Reshaping a nanobody against a ribonuclease P protein

The target is the ribonuclease P protein component from the Parcubacteria group: MLPKAKRLTTKDFKQFQRTFFVHTPRLTLRCIRVPVGKEKFAVIVSASTYKKAVDRNLLRRRMYHIIAKHPFQPQKTLTVTLKKGALDITFKELEQEFLMAVKQAVRRL

The starting binder is a nanobody, numbered sequentially along its chain: QVQLVETGGGLVQPGGSLRLSCTASGFTLKDYSSTWYRQAPGKQRELVAVIYGILGYTNYTDSVRGRFTISRDNTKNMVYLQMNSLKPEDTAVYYCNVNSPDSWGQGTQVTVSS

Co-folded model of the target and the binder:
Amino acid sequence: MLPKAKRLTTKDFKQFQRTFFVHTPRLTLRCIRVPVGKEKFAVIVSASTYKKAVDRNLLRRRMYHIIAKHPFQPQKTLTVTLKKGALDITFKELEQEFLMAVKQAVRRL
Amino acid sequence: QVQLVETGGGLVQPGGSLRLSCTASGFTLKDYSSTWYRQAPGKQRELVAVIYGILGYTNYTDSVRGRFTISRDNTKNMVYLQMNSLKPEDTAVYYCNVNSPDSWGQGTQVTVSS
């Protein structure tokens, strides 16, 4: 029986969940370990960062095109949040920034 | 039109090794990532290994890390999976995939058994 002071709580169980973040000039990548078969990518472009719907739709379209060229990561779910400045660079530059972030995130987790 | 052909499967004893090969045609691998998947009877298809074509780095599912190595030869337009220290749990049909095209070949059977 565990001592009262050392009981596992809901907070302790959340602490065992592996999550890693990479922050770059134009994006934040969140990487979460997931069970086999639950791998996915998600893209977030918030209205608070990009007020025009046309800009948000363009960024989502670019990101999903980039993601289509690259596989899911084994036992990982990756969430990409686009920051200010992401429309000011080329598609290729955004792709390179994303891929370097993925490399960092998945190697650490 | 993209075609993926897997070869190199077979029957092997536990602890043994196999090298799988995948030939891609109708498509140049240079700028794309490549993967190996496997599917055992009655189970869903599982992502095993990935290699990023642009950066050349690799990643693996936990059950094969340290035992399997994905690699590729851009001049031959081929992807490989070197499988060492094979276990009965590795028994499955193995498929390669290049994530830009969403098609699957016939796969190659790997059976690990005494």
């Amino acid at each position: 029986m565990l001592p009262k002071a050392k009981r596992l709580t809901t907070k302790d169980f959340k602490q065992f969940q592996r999550t890693f973040f990479v922050h770059t000039p134009r994006l934040t990548l969140r990487c979460i370990r997931v069970p086999v078969g639950k791998e996915k990518f998600a893209v977030i472009v918030s209205a608070s960062t990009y007020k025009k719907a046309v800009d948000r739709n363009l960024l989502r379209r670019r990101m999903y095109h980039i993601i289509a060229k690259h596989p899911f990561q084994p036992q990982k779910t990756l969430t990409v949040t686009l920051k200010k400045g992401a429309l000011d660079i080329t598609f290729k530059e955004l792709e390179q920034e994303f891929l370097m972030a993925v490399k960092q995130a998945v190697r650490r987790l | 039109q993209v075609q993926l052909v897997e070869t190199g499967g077979g029957l092997v004893q536990p602890g043994g090794s196999l090298r799988l090969s995948c030939t891609a045609s109708g498509f140049t691998l240079k700028d794309y990532s490549s993967t190996w998947y496997r599917q055992a009877p009655g189970k869903q298809r599982e992502l095993v290994a990935v290699i990023y074509g642009i950066l050349g780095y690799t990643n693996y599912t936990d059950s094969v890390r340290g035992r399997f190595t994905i690699s590729r030869d851009n001049t031959k337009n081929m992807v490989y999976l070197q499988m060492n220290s094979l276990k009965p749990e590795d028994t499955a049909v193995y498929y390669c995939n290049v994530n830009s095209p969403d098609s699957w070949g016939q796969g190659t059977q790997v059976t690990v058994s005494s």

All structures and binding effects described here are computed predictions, not measurements.

Round 1: what happens with the CDR2 replacements L55R and N59D?

Result: predicted affinity decreases sharply. In the parent sequence, L55 rests against target L99 and M100, while N59 hydrogen-bonds to target Q73 and touches P74. The variant cannot be placed reliably. Putting charges beside these uncharged partners may be costly, though the two effects cannot be separated.

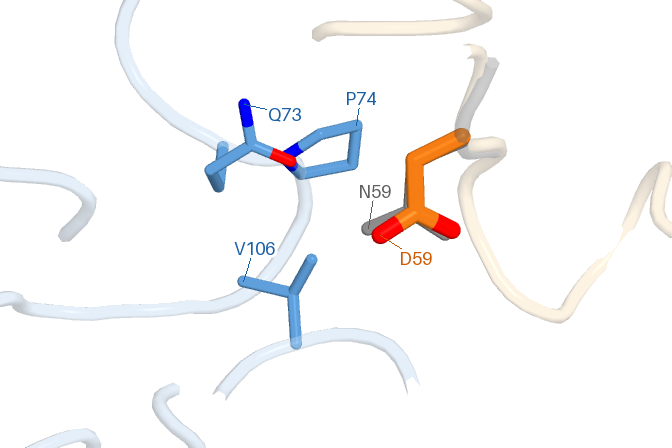
N59D overlaid on the parent's pose near target Q73, P74 and V106, with the old side chain gray, the new one orange and target residues blue. Only one of the repeated predictions is pictured each time, with dashes for its possible hydrogen bonds; only those that persist from model to model count as bonds in the text.

Round 2: how do I54P and G56D in CDR2 fare alongside N99V in CDR3?

Result: the variant ranks higher and becomes the parent sequence. Binder position 54 still grazes target L99 but leaves E95, and position 56 makes no lasting contact. The new V99 brushes target K69 as well as A68. Such small contact changes do not explain the gain, although proline might stiffen the loop.

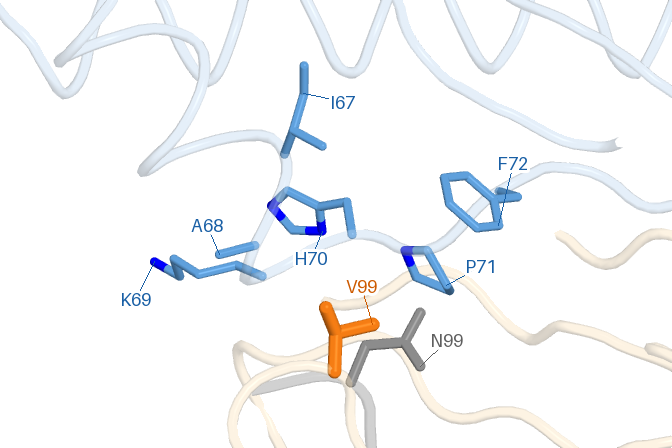
N99V beside target residues I67 through F72.

Round 3: what about D31S and Y32N in CDR1, with L55N?

Result: these replacements are expected to hurt badly and are dropped. Binder D31 lies lightly against target K69 and H70, Y32 leans on K69, and L55 meets M100. The variant has no dependable pose, but two smaller, polar asparagines plausibly give up useful nonpolar surface.

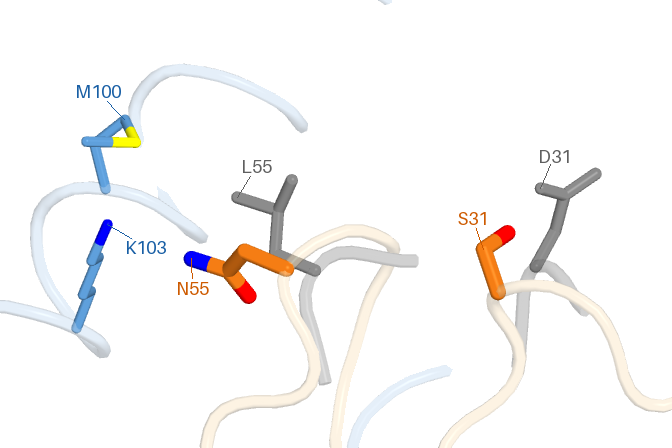
L55N and D31S overlaid on the parent's pose, with target M100 and K103.

Round 4: what comes of Y57W, T58E and N59F in CDR2?

Result: the variant ranks lower, so the parent sequence stays. Binder W57 adds target V102 to the existing K103 contact, L55 gains Q96, and position 58 stays clear of the target. F59 touches target Q73 and V106 but loses the Q73 hydrogen bond and the P74 contact. Framework E46 also leaves target V36, and L47 leaves F72 and P74, suggesting that the added bulk disturbs the fit nearby.

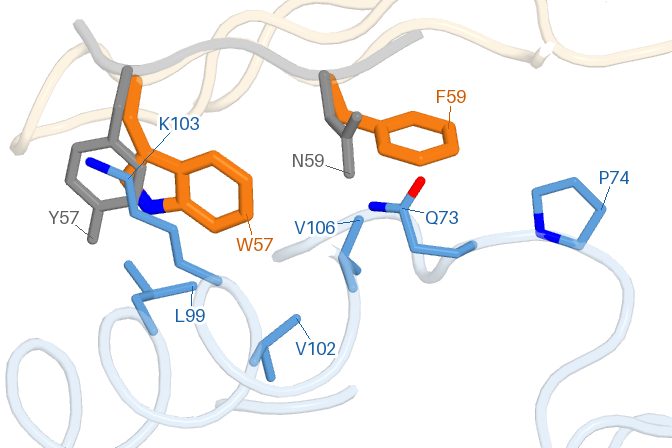
Y57W and N59F near target Q73, V102, K103 and V106, with the old binder overlaid on the new pose.

Round 5: what do T35S in CDR1 and L55I do?

Result: the pair is predicted to boost binding and is carried forward. Binder S35 keeps threonine's contact with target P71. Where L55 meets only target M100, I55 reaches L99, M100 and K103. Isoleucine branches closer to the backbone, which may suit this helix face, though serine could share the credit.

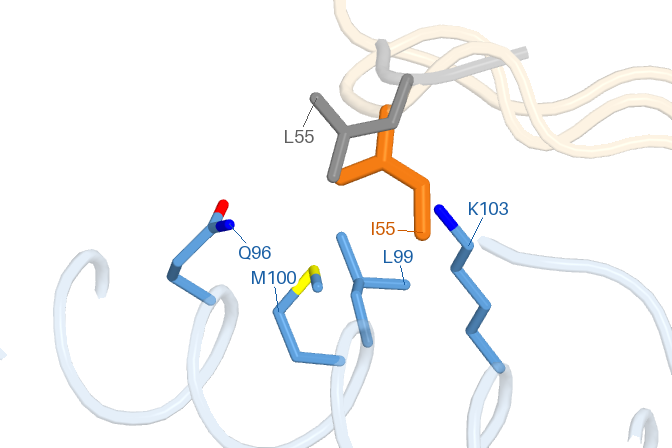
L55I beside target Q96, L99, M100 and K103.

Round 6: how does V50A in CDR2 combine with V98L and S100R in CDR3?

Result: the set is predicted to weaken binding greatly and is discarded. Binder V50 spans target P71 and P74, but the shorter alanine reaches only P71. Position 98 loses its faint contact with target K69, and R100, like serine, just skims A68. Thinner packing and a positive charge near the target's lysine could both contribute.

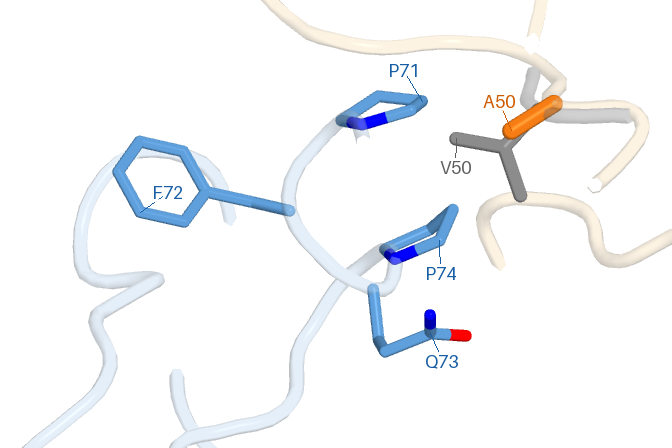
V50A beside target P71, F72, Q73 and P74.

Round 7: what follows from S35T, P54V and I55G?

Result: predicted affinity decreases steeply, and the parent sequence stands. Glycine has no side chain to replace I55 against target L99, M100 and K103. Binder position 54 trades its hold on target H70 and L99 for glancing contacts with Q96 and L99. T35 loses target P71, and N59 loses its hydrogen bond to Q73, so the interface appears to loosen broadly.

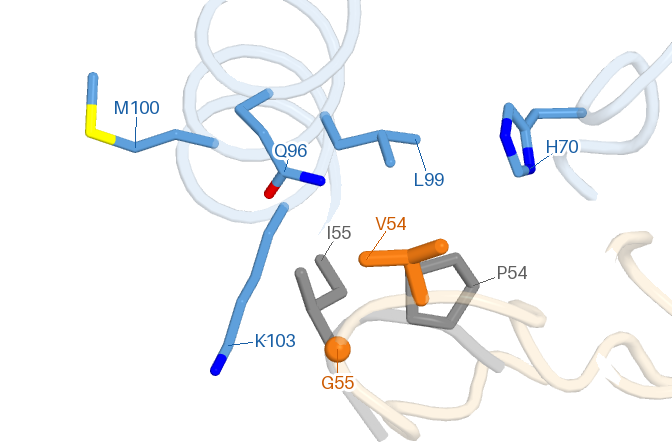
I55G and P54V with target H70, Q96, L99, M100 and K103.

Round 8: what if S35F is paired with V50A?

Result: the variant ranks far lower and is set aside. In the parent sequence, both binder residues touch target P71, and V50 also meets P74. No reliable pose emerges for the variant. Phenylalanine may crowd the proline while alanine leaves a gap.

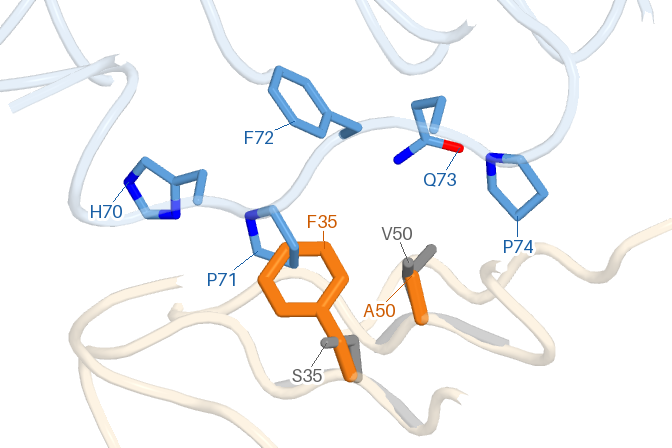
V50A and S35F overlaid on the parent's pose, beside target H70 through P74.

Round 9: where do S33N, V50D and Y57F lead?

Result: they are predicted to diminish binding severely and are not kept. Binder S33, in CDR1, hydrogen-bonds to target H70 and forms a backbone hydrogen bond with K69, while Y57 lies along target K103, V106 and R107. The variant's placement is uncertain. Aspartate is a plausible culprit, since it puts a charge where valine covers two target prolines.

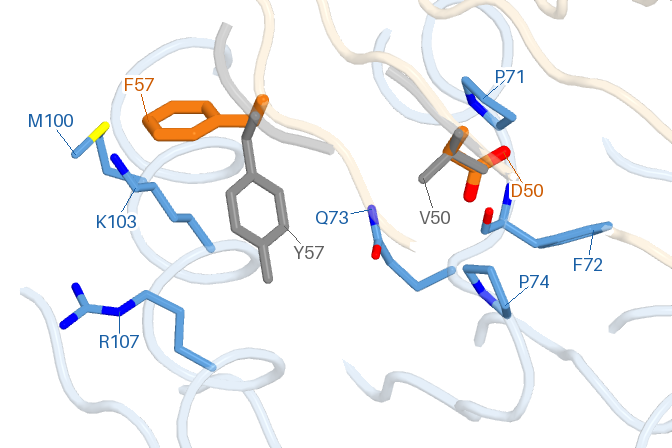
Y57F and V50D overlaid on the parent's pose, with target P71, P74, K103 and R107.

Round 10: what is the effect of V50L, I55L and V99T?

Result: the trio is expected to hurt considerably, leaving the parent sequence unchanged. Binder V50 meets target P71 and P74, I55 meets L99, M100 and K103, and V99 grazes A68. Despite the conservative chemistry, the variant finds no trustworthy pose. Shape may matter here as well as hydrophobicity, but the contacts give no firm explanation.

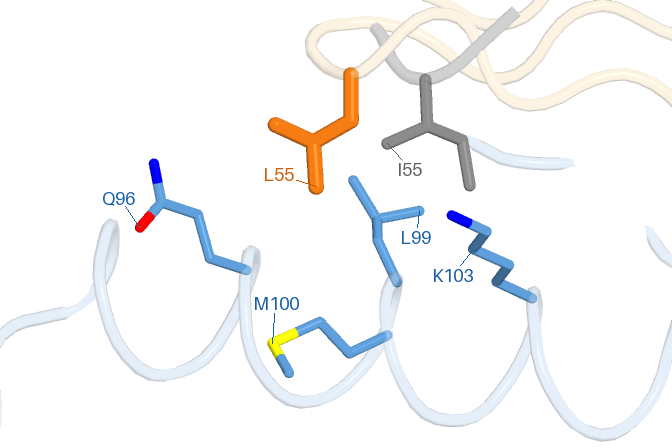
I55L near target Q96, L99, M100 and K103.

Round 11: how do G53S and Y57F in CDR2 play out with S100E?

Result: predicted affinity increases, giving a new parent sequence. Binder E100 forms a salt bridge with target K69, where serine only brushes A68. F57 keeps target K103 and exchanges V106 and R107 for L99 and V102, a nonpolar setting that should suit a ring without a hydroxyl. S53 adds light contacts with target H70 and L99.

The pose shifts as well. Binder L47 gains target P71, I55 gains Q96 and T61 gains P74, while Y32 and S33 give up their K69 contacts and S33 sits less closely against H70. Y57F also appears in round 9, so its value cannot be judged apart from its companions.

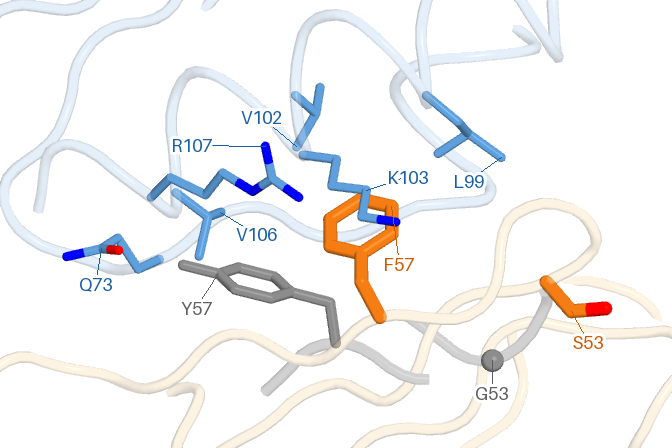
Y57F and G53S with target Q73, L99, V102, K103, V106 and R107.

Round 12: what do P54L, F57G and N59R bring?

Result: the variant ranks much lower and is not adopted. It takes a different pose, with binder position 54 moving from target L99 to Y64. R59 leaves target V106 and hydrogen-bonds to the backbone of I67, H70 and P71. G57 loses the ring's contacts with target L99, V102 and K103, and the new hydrogen bonds apparently cannot compensate.

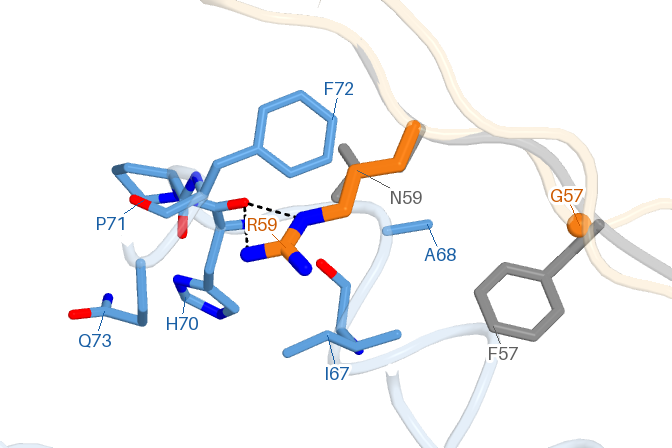
N59R and F57G near target I67, H70 and P71, with the old binder overlaid on the new pose.

Round 13: how does the binder respond to S33R, V50G and Y52G?

Result: these replacements are predicted to weaken binding markedly and are dropped. Binder Y52, in CDR2, rests against target H70 and hydrogen-bonds to the P71 backbone, whereas both glycines merely graze this loop. R33 bonds to the backbone of target A68 and H70. The pose shifts, bringing other contacts but separating binder L47, I55 and N59 from target P71, M100 and V106, respectively. Removing two side chains probably hollows out the interface.

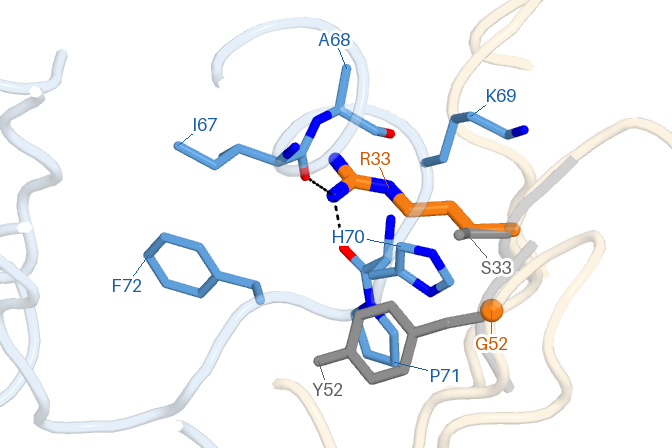
S33R and Y52G beside target I67 through F72, with the old binder overlaid on the new pose.

Round 14: what happens with S35V, S53F and I55L?

Result: predicted affinity decreases substantially, so the parent sequence remains. Binder V35 and V99 gain contact with target P71, but V50 loses it. F53, for all its size, only skims target H70 and L99, as serine does. L55 keeps target L99 and M100 but misses Q96, and the salt bridge from binder E100 to target K69 disappears. These losses may outweigh the added packing.

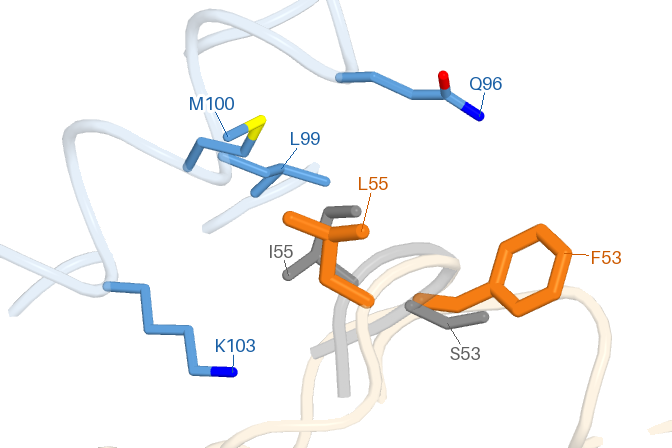
I55L and S53F with target Q96, L99, M100 and K103.

Round 15: what about Y52E together with S53F?

Result: the pair is expected to hurt greatly and is left behind. The variant cannot be positioned with confidence. Glutamate lacks the ring that binder Y52 lays against target H70 and seems a poor partner for the P71 backbone carbonyl. Phenylalanine at 53 may also strain the loop.

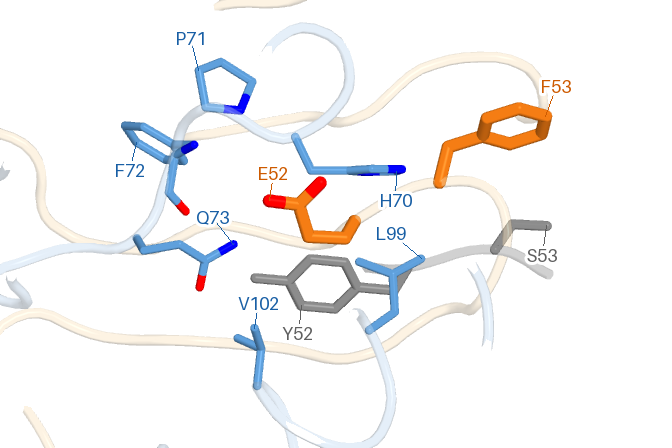
Y52E and S53F near target H70, P71, Q73 and L99.

Round 16: how do Y52R, N59T and V99S fare?

Result: they are predicted to diminish binding strongly and are not retained. Binder R52 hydrogen-bonds to the backbone of target H70 and P71 but loses the ring contact with H70. T59 keeps target V106 and adds a hydrogen bond to Q73, while S99 swaps packing against target K69 for a bond to its backbone. Extra hydrogen bonds seem a poor exchange for the lost packing.

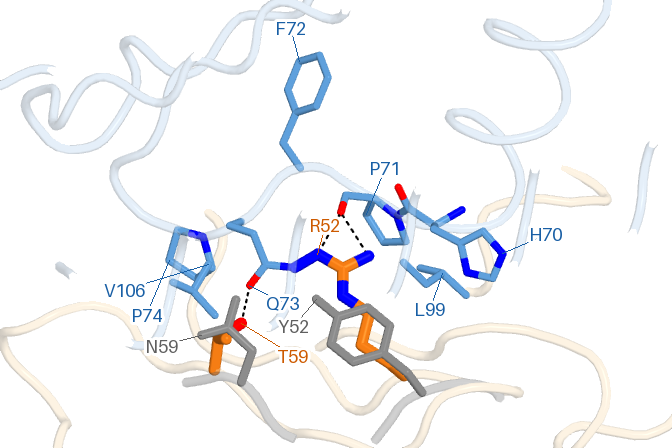
Y52R and N59T with target H70, P71, Q73 and V106.

The best design comes from round 11 and carries T35S, G53S, I54P, L55I, G56D, Y57F, N99V and S100E. It ranks far higher than the start, with moderate confidence in its predicted interface.

Its sequence is: QVQLVETGGGLVQPGGSLRLSCTASGFTLKDYSSSWYRQAPGKQRELVAVIYSPIDFTNYTDSVRGRFTISRDNTKNMVYLQMNSLKPEDTAVYYCNVVEPDSWGQGTQVTVSS

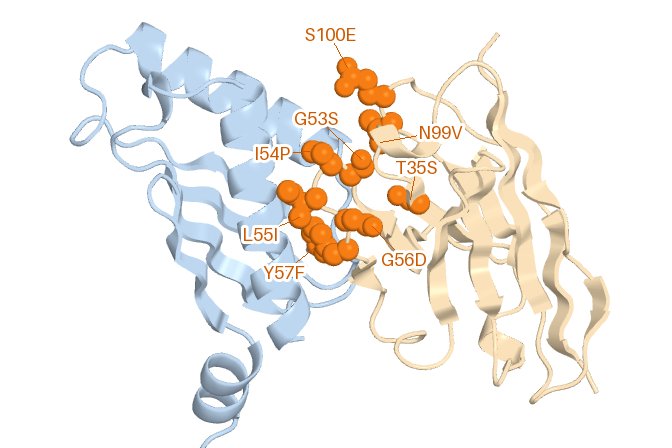
The final complex, with the target pale blue, the binder pale orange and side chains that differ from the start shown as orange spheres.

What does this target want? Every round combines replacements, so these preferences are inferences. Against the target helix bearing Q96, L99, M100, V102 and K103, the predictions favor nonpolar binder residues: proline at 54, isoleucine at 55 and an aromatic ring at 57. Binder N59 meets V106 further along, and no variant replacing it ranks higher.

Around the target loop from H70 to P74, they favor tyrosine at binder position 52, valine at 50, a hydrogen-bonding serine at 33 and small serines at 35 and 53. Framework L47 and T61 add packing, while binder D62 forms salt bridges with target R33 and K76 and joins binder R65 in hydrogen-bonding to Q73. Beside target K69, the favored pair is a nonpolar V99 and an acidic E100.

The predictions argue against glycine or charge at binder positions 50, 52 and 55, removing the ring at 57, bulk at 35 or 53, and arginine at 100. Overall, they favor keeping close nonpolar packing over trading it for additional hydrogen bonds.